# Reading an interface one mutation at a time: a helical minibinder on a YqcC-like domain

The target was a YqcC-like domain-containing protein from Gammaproteobacteria, and the sequence shown may be only one domain of it. The binder was a 67-residue helical minibinder.

Target sequence: MELSQCQARSAELLLEIEAEMRRIGLWAQEAPSAADLASPLPFCCDTLNFAQWLQFVFLPRMKILLEAGAALPSQCGLAPMAEESFRFVEINTVKISALLRQVDDTLTAGAENCSSH

Starting binder sequence: SSEREQFFELMDESKEAVGKIKKRIKESGDTEKAEKKLEEIREIYAFGIAQLELLKKILSELRALLQ

Predicted complex (target, then binder):
């Protein structure tokens, strides 16, 4: 998969993730505090739940990279994080989790295309 | 199961360490180095990269700040 195809696929997936988060009620109206957003840990795991991190940290940062045509991260660990975070929620998270797996796969495929061979 | 379980265990330990550092900063005074180190770590993890070896390194640095 060419790098431009990876970026285009990622942009499509991010739009689908936002739409699905809104559809199933994971899209918040109020942002977390600046202090909570400044967590030094992966996924802001000490201050945010996974849905907050997706909406207020991950999606905005990915949009900036895509708009700039910048390199995308090669691994994010979204799928295992979704599996852990959504284990006991009442809403149906099958589609959002599948979309997050597709992002992980797309970013991995993009990184492989950057190989010298 | 083992590597994934290790990652989440290290995340939990890191959460505890950061909490103790933040409490020390709030209760005491001069912890400028700790605040600066936490900011450097934050910049590394902006995308939630799930790399076990990097998390091990960060936990080691956090524990060093607590000594």
């Amino acid at each position: 998969m060419e790098l431009s195809q990876c970026q285009a696929r990622s942009a499509e997936l991010l739009l689908e993730i936002e739409a699905e988060m809104r559809r199933i009620g994971l899209w918040a109206q109020e942002a977390p505090s600046a202090a909570d957003l400044a967590s030094p840990l992966p996924f802001c795991c000490d201050t945010l739940n996974f849905a907050q991190w997706l909406q207020f940290v991950f999606l905005p940062r990915m949009k900036i990279l895509l708009e700039a045509g910048a390199a995308l991260p090669s691994q994010c660990g979204l799928a295992p994080m979704a599996e852990e975070s959504f284990r006991f929620v009442e809403i149906n998270t099958v589609k959002i989790s599948a979309l997050l797996r597709q992002v992980d796969d797309t970013l991995t495929a993009g990184a492989e295309n950057c190989s010298s061979h | 199961s083992s590597e994934r379980e290790q990652f989440f265990e290290l995340m939990d330990e890191s959460k505890e360490a950061v909490g103790k550092i933040k409490k020390r900063i709030k209760e005491s005074g001069d912890t400028e180095k700790a605040e600066k180190k936490l900011e450097e770590i934050r910049e590394i993890y902006a995308f939630g990269i799930a790399q076990l070896e990097l998390l091990k390194k960060i936990l080691s640095e956090l524990r060093a700040l607590l000594q």

An interface score from a structure prediction model lies behind every effect reported here. The structures were computed too, and nothing was measured.

The target's site combined helices and loops. One loop ran through S39, P40, L41, P42, F43, C45 and D46, offering greasy and proline-rich surface with an acidic residue at its end. Beside it lay a pocket lined by F58, R61, M62, L65 and P73, with the Q75–G77 loop at its rim. M81, E83 and E84 formed a partly acidic edge.

In the starting model, the binder's helix 1 covered the acidic edge and the proline-rich loop, using R4, F7, F8, M11, S14, K15, V18 and K22. Helix 2 added L38, I41, R42 and Y45 around target P40 and its neighbors. In the loop after helix 2, the binder's F47 filled the pocket.

Each mutant was compared with the best design so far, and the starting binder was the first to hold that place.

## 1. I49N

When I49N was introduced into the best design so far, predicted binding to the target improved by a large margin. Position 49 sat in the binder's loop after helix 2. There, I49 had only brushed target Q75 and C76. In the mutant, N49 formed a hydrogen bond with C76, backbone to backbone. Since the side chain did not make that bond, its role was probably indirect; a polar residue may simply suit this exposed loop better than a greasy one. N49 was carried forward.

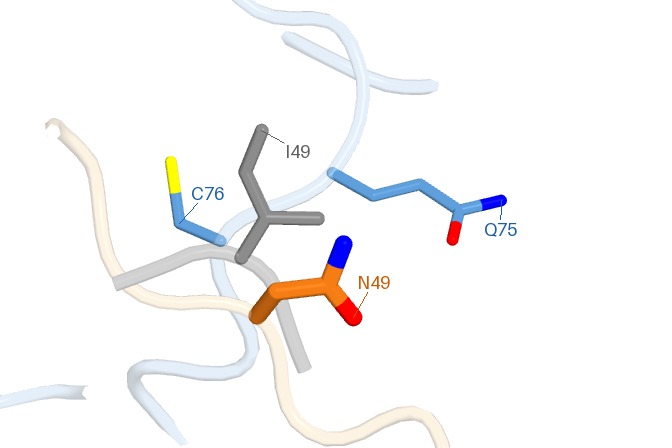
Close-up of I49N beside target Q75 and C76, with the old side chain in gray, the new one in orange and the target's residues in blue. Here and below, any dashes link polar atoms that lie close in one sampled model; the text follows the consensus of the predictions, so the two can differ.

## 2. F47V

With F47V introduced, the predicted affinity of the binder for the target fell sharply. F47, in the same loop, had filled the pocket against target F58, R61, M62, L65 and P73. V47 still touched R61, M62 and P73, but lost F58 and L65. The backbone bond from N49 to C76 and a hydrogen bond from the binder's Q51 to Q75 also disappeared. New contacts by F7, M11 and L55 did not make up for this. Valine was probably too small to fill the pocket. The mutation was dropped.

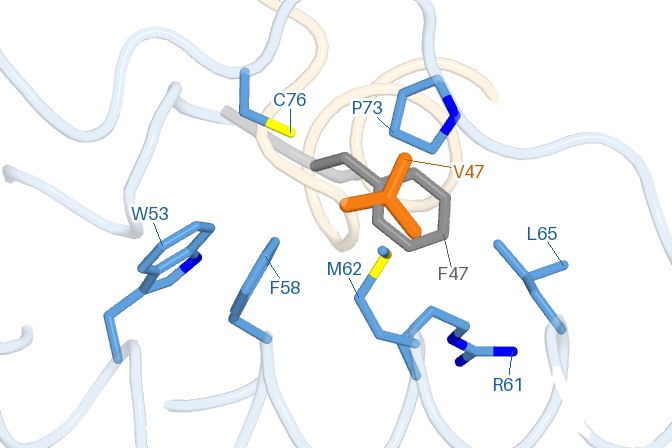
Close-up of F47V at the target pocket, with W53, F58, R61, M62, L65, P73 and C76 drawn.

## 3. S14N

With S14N in place, binding was predicted to fall, though not drastically. S14 sat on helix 1, lightly touching target L41, and N14 touched the same residue just as lightly. The listed contacts therefore did not explain the drop. Asparagine is larger and more polar than serine, which may have been awkward next to a leucine, but that is only an inference. S14 stayed.

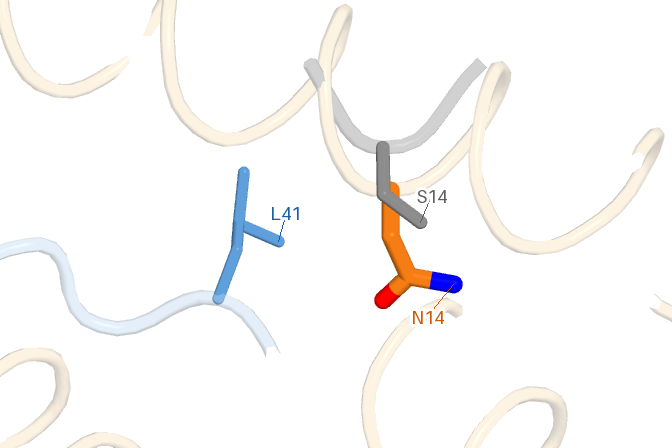
Close-up of S14N on helix 1, with target L41 drawn.

## 4. Y45P

Where Y45P was made, this binder's predicted affinity slipped a long way. Y45, on helix 2, had rested against target L41 and P42. P45 contacted L65 instead, and the whole binder shifted in the model. F8 lost target M81, while K15 lost both its packing on C45 and its hydrogen bond to that residue's backbone. The binder's E3 gained a salt bridge with target R101, but also came close to E83, which carries the same charge. Proline fits poorly within a helix, so a disturbed helix 2 is a likely cause. The best design so far kept Y45.

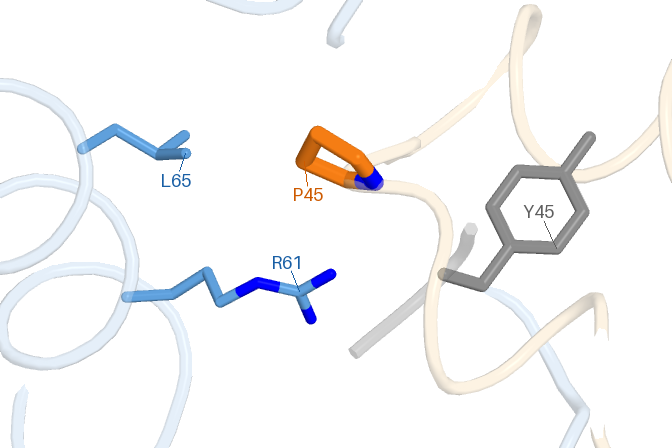
Close-up of Y45P, with the old binder laid onto the new pose and target R61 and L65 drawn.

## 5. K22F

What K22F produced, where the target was concerned, was much weaker predicted binding. K22 lay farther along helix 1, lightly touching target P40 and D46. F22 made no lasting contact with the target at all. Lysine's positive charge suits a neighbor like D46, whereas phenylalanine has no charge to offer, and that probably mattered here. K22 was retained.

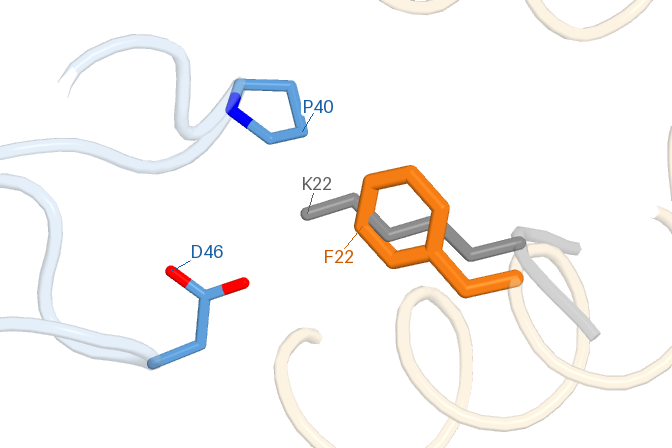
Close-up of K22F, with target P40 and D46 drawn.

## 6. K15E

The interaction made by the K15E variant lost a great deal of strength against the best design so far, according to the prediction. On helix 1, K15 had lain against target L41, C45 and D46, and its side chain had bonded to the backbone of C45. E15 kept L41 and D46 but lost C45, including that hydrogen bond. M11 gained a contact with P42. The reversed charge now faced the acidic D46, a plausible reason for the loss. K15 remained in the design.

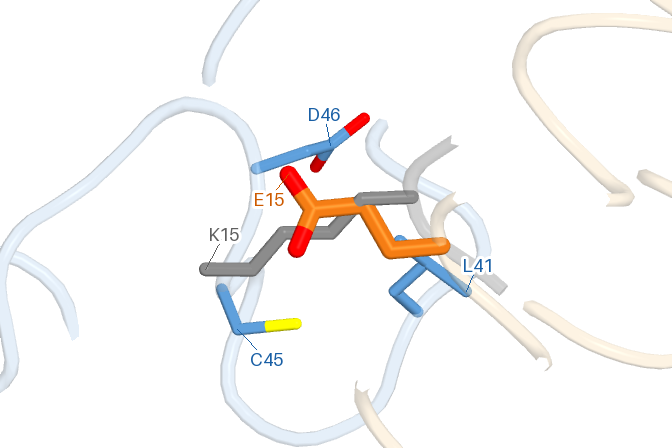
Close-up of K15E, with target L41, C45 and D46 drawn.

## 7. R42W

When R42W was introduced into the best design so far, predicted binding to the target declined heavily. R42, on helix 2, had covered target A38, S39 and P40, despite sitting near the likewise positive R61. W42 kept A38, packed against R61 and bonded to the backbone of L37, but it left S39 and P40.

Contacts elsewhere changed as well. F7 reached F43 and the binder's G48 formed a backbone bond with G77, while K15 lost its bond to C45, F47 lost F58, and N49 lost its backbone bond with C76. Tryptophan's bulk may have disturbed these neighbors. The mutation was not kept.

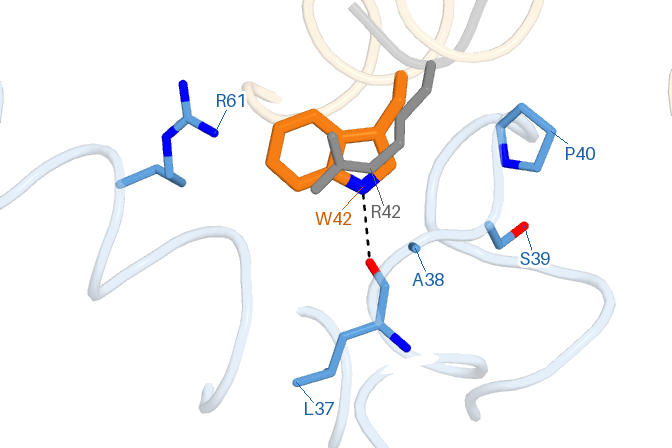
Close-up of R42W, with target L37, A38, S39, P40 and R61 drawn.

## 8. F8V

With F8V introduced, the binder's affinity for the target was predicted to fall far below its earlier level. F8 sat near the start of helix 1, against target M81 and E84. V8 still met E84 but no longer reached M81. The simplest inference is size: valine is smaller than phenylalanine and offers less greasy surface to the methionine. F8 stayed in the best design so far.

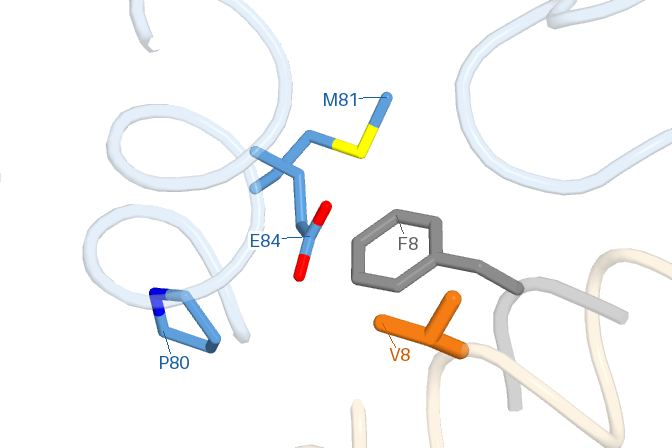
Close-up of F8V, with target P80, M81 and E84 drawn.

## 9. M11W

With M11W in place, binding fell steeply in the prediction. M11, one of the central residues of helix 1, had packed on target C45. W11 touched more of the target, reaching P42 and M81 as well as C45. The contact list alone would have suggested the opposite result, so it did not explain this one. Tryptophan is bulkier and more rigid than methionine, and may have been costly to fit at this spot. M11 was kept.

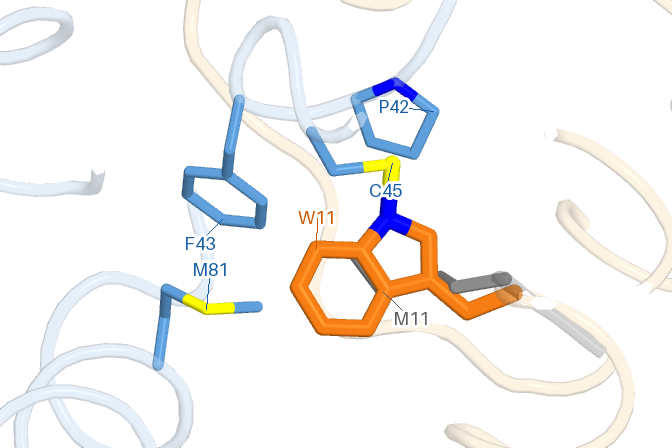
Close-up of M11W, with target P42, F43, C45 and M81 drawn.

## 10. Y45I

Where Y45I was made, this binder's affinity was predicted to slip severely. This mutant returned to the helix 2 position seen in Y45P, without proline's effect on a helix. I45 kept Y45's contacts with target L41 and P42 and added P40. Elsewhere, F7 and A50 gained F43, and L55 gained P42. Nothing in those contacts accounted for the drop. Isoleucine does lack tyrosine's aromatic ring and hydroxyl group, so one or both may have been worth more than the contacts showed. Y45 stayed.

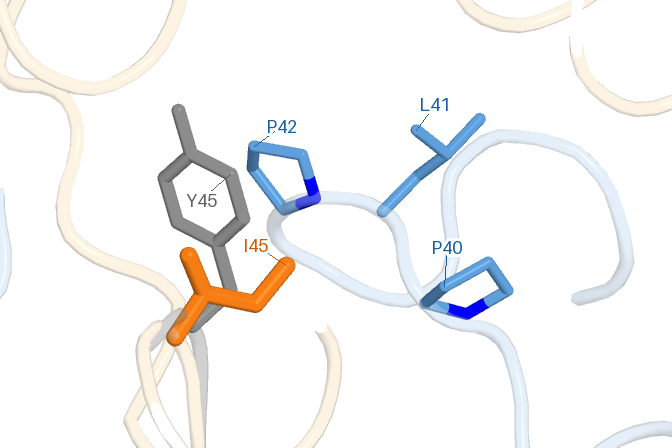
Close-up of Y45I, with target P40, L41 and P42 drawn.

## 11. R4E

What R4E produced, where the target was concerned, was tighter predicted binding, a plain gain. It was a surprising one. R4, near the start of helix 1, had made salt bridges with target E83 and E84. E4 gave those up, packed on P80 and sat close to E83 with the same negative charge. F7 also gained a contact with F43.

On charge alone, the mutant should have done worse, and the contacts left the gain unexplained. E4 joined N49 in the best design so far.

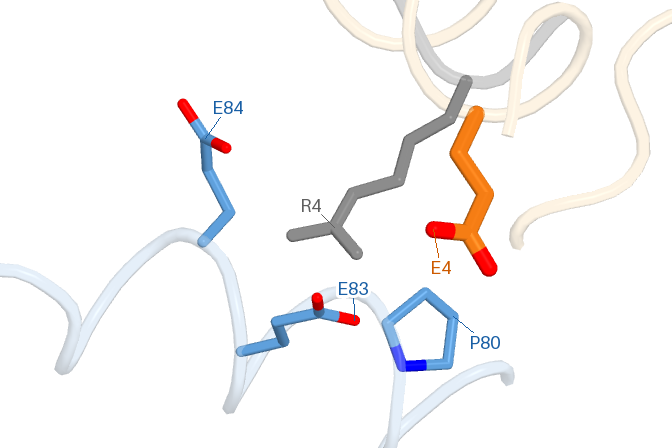
Close-up of R4E, with target P80, E83 and E84 drawn.

## 12. K22R

The interaction made by the K22R variant kept, by prediction, about the strength of the best design so far. K22 had formed a salt bridge with target D46. R22 lost that bridge in the model and only grazed A38, S39 and P40. Arginine does preserve the positive charge, which may be why so little changed. With no clear advantage, R22 was not carried forward.

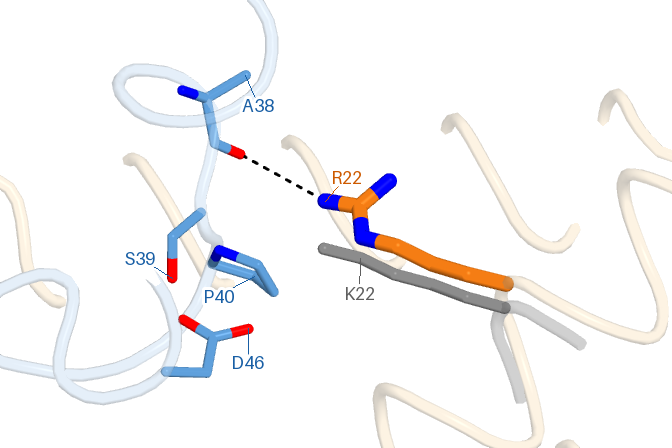
Close-up of K22R, with target A38, S39, P40 and D46 drawn.

## 13. S14A

When S14A was introduced into the best design so far, predicted binding to the target held roughly steady. Both S14 and A14 packed on target L41, so the contact survived the change. Serine's hydroxyl group was apparently not essential here. Alanine is also small, which fits the idea that this position has limited room. The best design so far still carried S14.

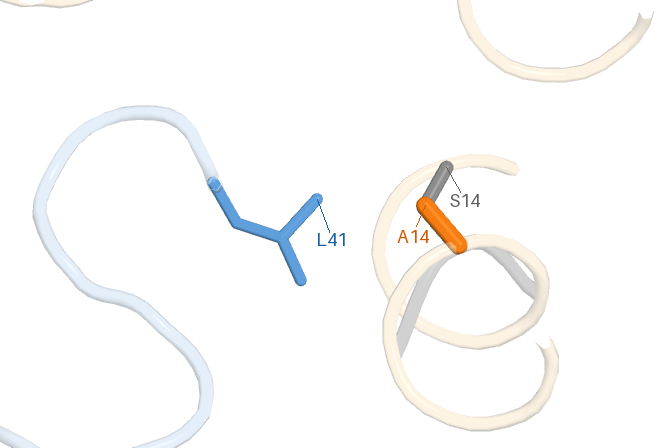
Close-up of S14A, with target L41 drawn.

## 14. F47N

With F47N introduced, the predicted affinity of the binder for the target fell very far. F47 had been packed against target F58, R61, M62, L65 and P73. For N47, the model gave no reliable placement of the binder, so there were no new contacts to interpret. Asparagine is smaller than phenylalanine and polar, a poor substitute in a mostly greasy pocket. F47 was retained.

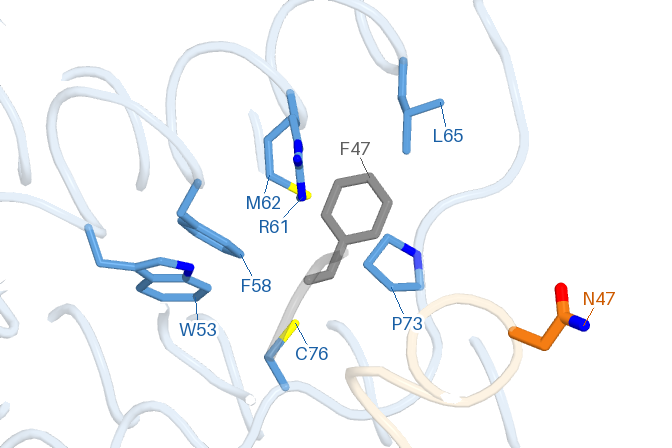
Close-up of F47N, with the variant laid onto the earlier design's pose and target W53, F58, R61, M62, L65, P73 and C76 drawn.

## 15. K20E

With K20E in place, binding was predicted to fall by a moderate amount. Neither K20 nor E20, on helix 1, had a lasting contact with the target. The only listed change was elsewhere, where the binder's A46 packed on target R61. The contacts gave no explanation for the decline, and K20 stayed.

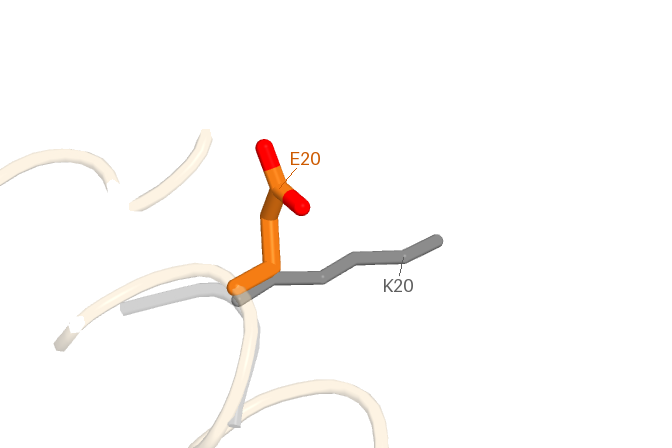
Close-up of K20E on helix 1, where no target residue is close enough to be drawn.

## 16. S28D

Where S28D was made, this binder's affinity slipped in the prediction, again without collapsing. S28 was on helix 1, away from the target, and D28 made no steady contact either. No other contact changed, so the interface offered no reason for the result. The best design so far remained as it was.

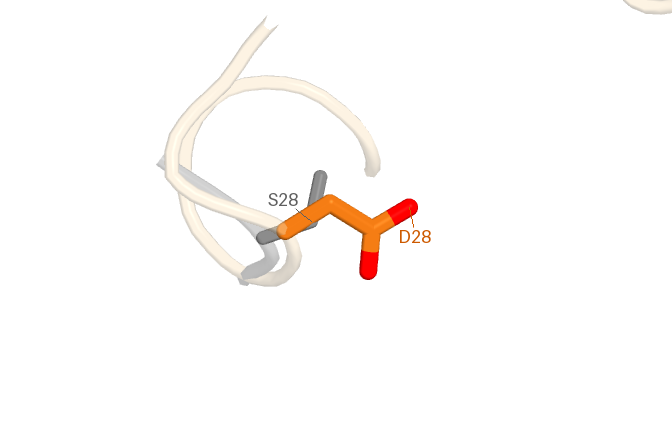
Close-up of S28D on helix 1, where no target residue is close enough to be drawn.

## 17. K22E

What K22E produced, where the target was concerned, was far weaker predicted binding. K22's salt bridge with target D46 vanished, and E22 only skimmed P40. M11 also lost M81, S14 lost L41, and R42 no longer sat near R61. A negative side chain would be expected to repel D46, the likeliest reason for the loss. K22 was kept.

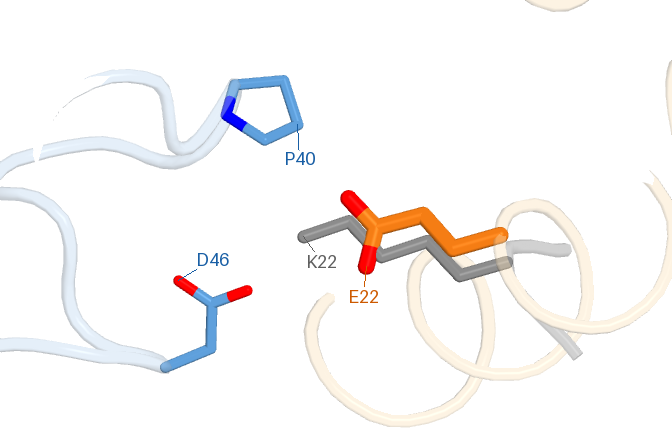
Close-up of K22E, with target P40 and D46 drawn.

## 18. M11F

The interaction made by the M11F variant lost much of its predicted strength against the best design so far. M11 had packed on target C45 and M81. F11 kept both and added P42 and F43, so a longer contact list again came with a worse result. As with tryptophan, a rigid aromatic ring may have fitted this spot less well than methionine's flexible chain. M11 stayed.

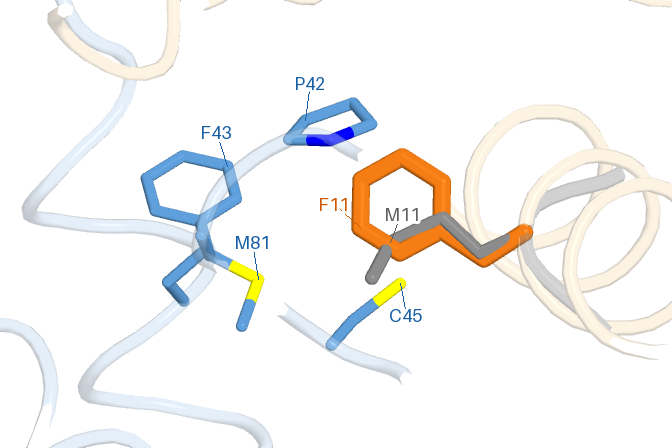
Close-up of M11F, with target P42, F43, C45 and M81 drawn.

## The final design

The overall best was the starting binder with two mutations, I49N and R4E. Its predicted binding was far better than the starting design's, and the model placed its interface with confidence.

Final binder sequence: SSEEEQFFELMDESKEAVGKIKKRIKESGDTEKAEKKLEEIREIYAFGNAQLELLKKILSELRALLQ

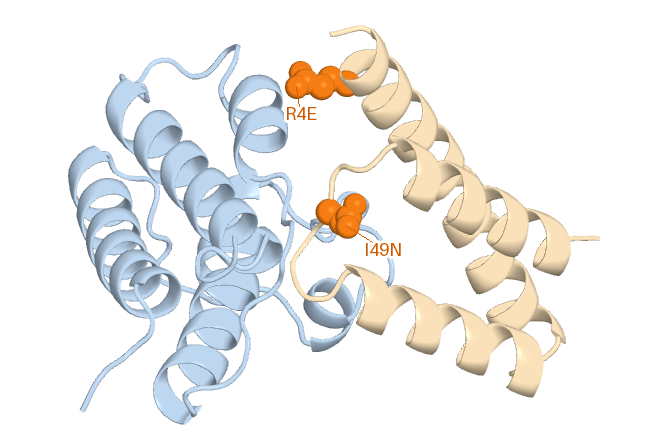
The whole final complex, with the target in pale blue, the binder in pale orange and the side chains that differ from the start shown as orange spheres.

## What this target wants from a binder

The predictions favor a large aromatic residue at binder position 47, in the pocket formed by target F58, R61, M62, L65 and P73. Both valine and asparagine cost a great deal there. They also favor phenylalanine over valine at position 8, against M81, and tyrosine at 45, where neither proline nor isoleucine would do.

Near target D46, positive charge is favored. Position 22 tolerated lysine or arginine but not phenylalanine or glutamate, and position 15 favored lysine over glutamate. Position 11 favored methionine over both larger aromatics, even though they touched more of the target. Position 14 accepted serine or alanine, with asparagine somewhat worse. At position 42, arginine was favored over tryptophan.

Asparagine at 49 and glutamate at 4 brought the predicted gains, but the reasons are less secure, especially for glutamate beside the acidic E83. K20E and S28D are reminders that changes away from the interface can also lower a prediction. For this target, the predictions favor filling the pocket, keeping positive charge near D46 and avoiding extra bulk at position 11. More contacts did not reliably mean better predicted binding.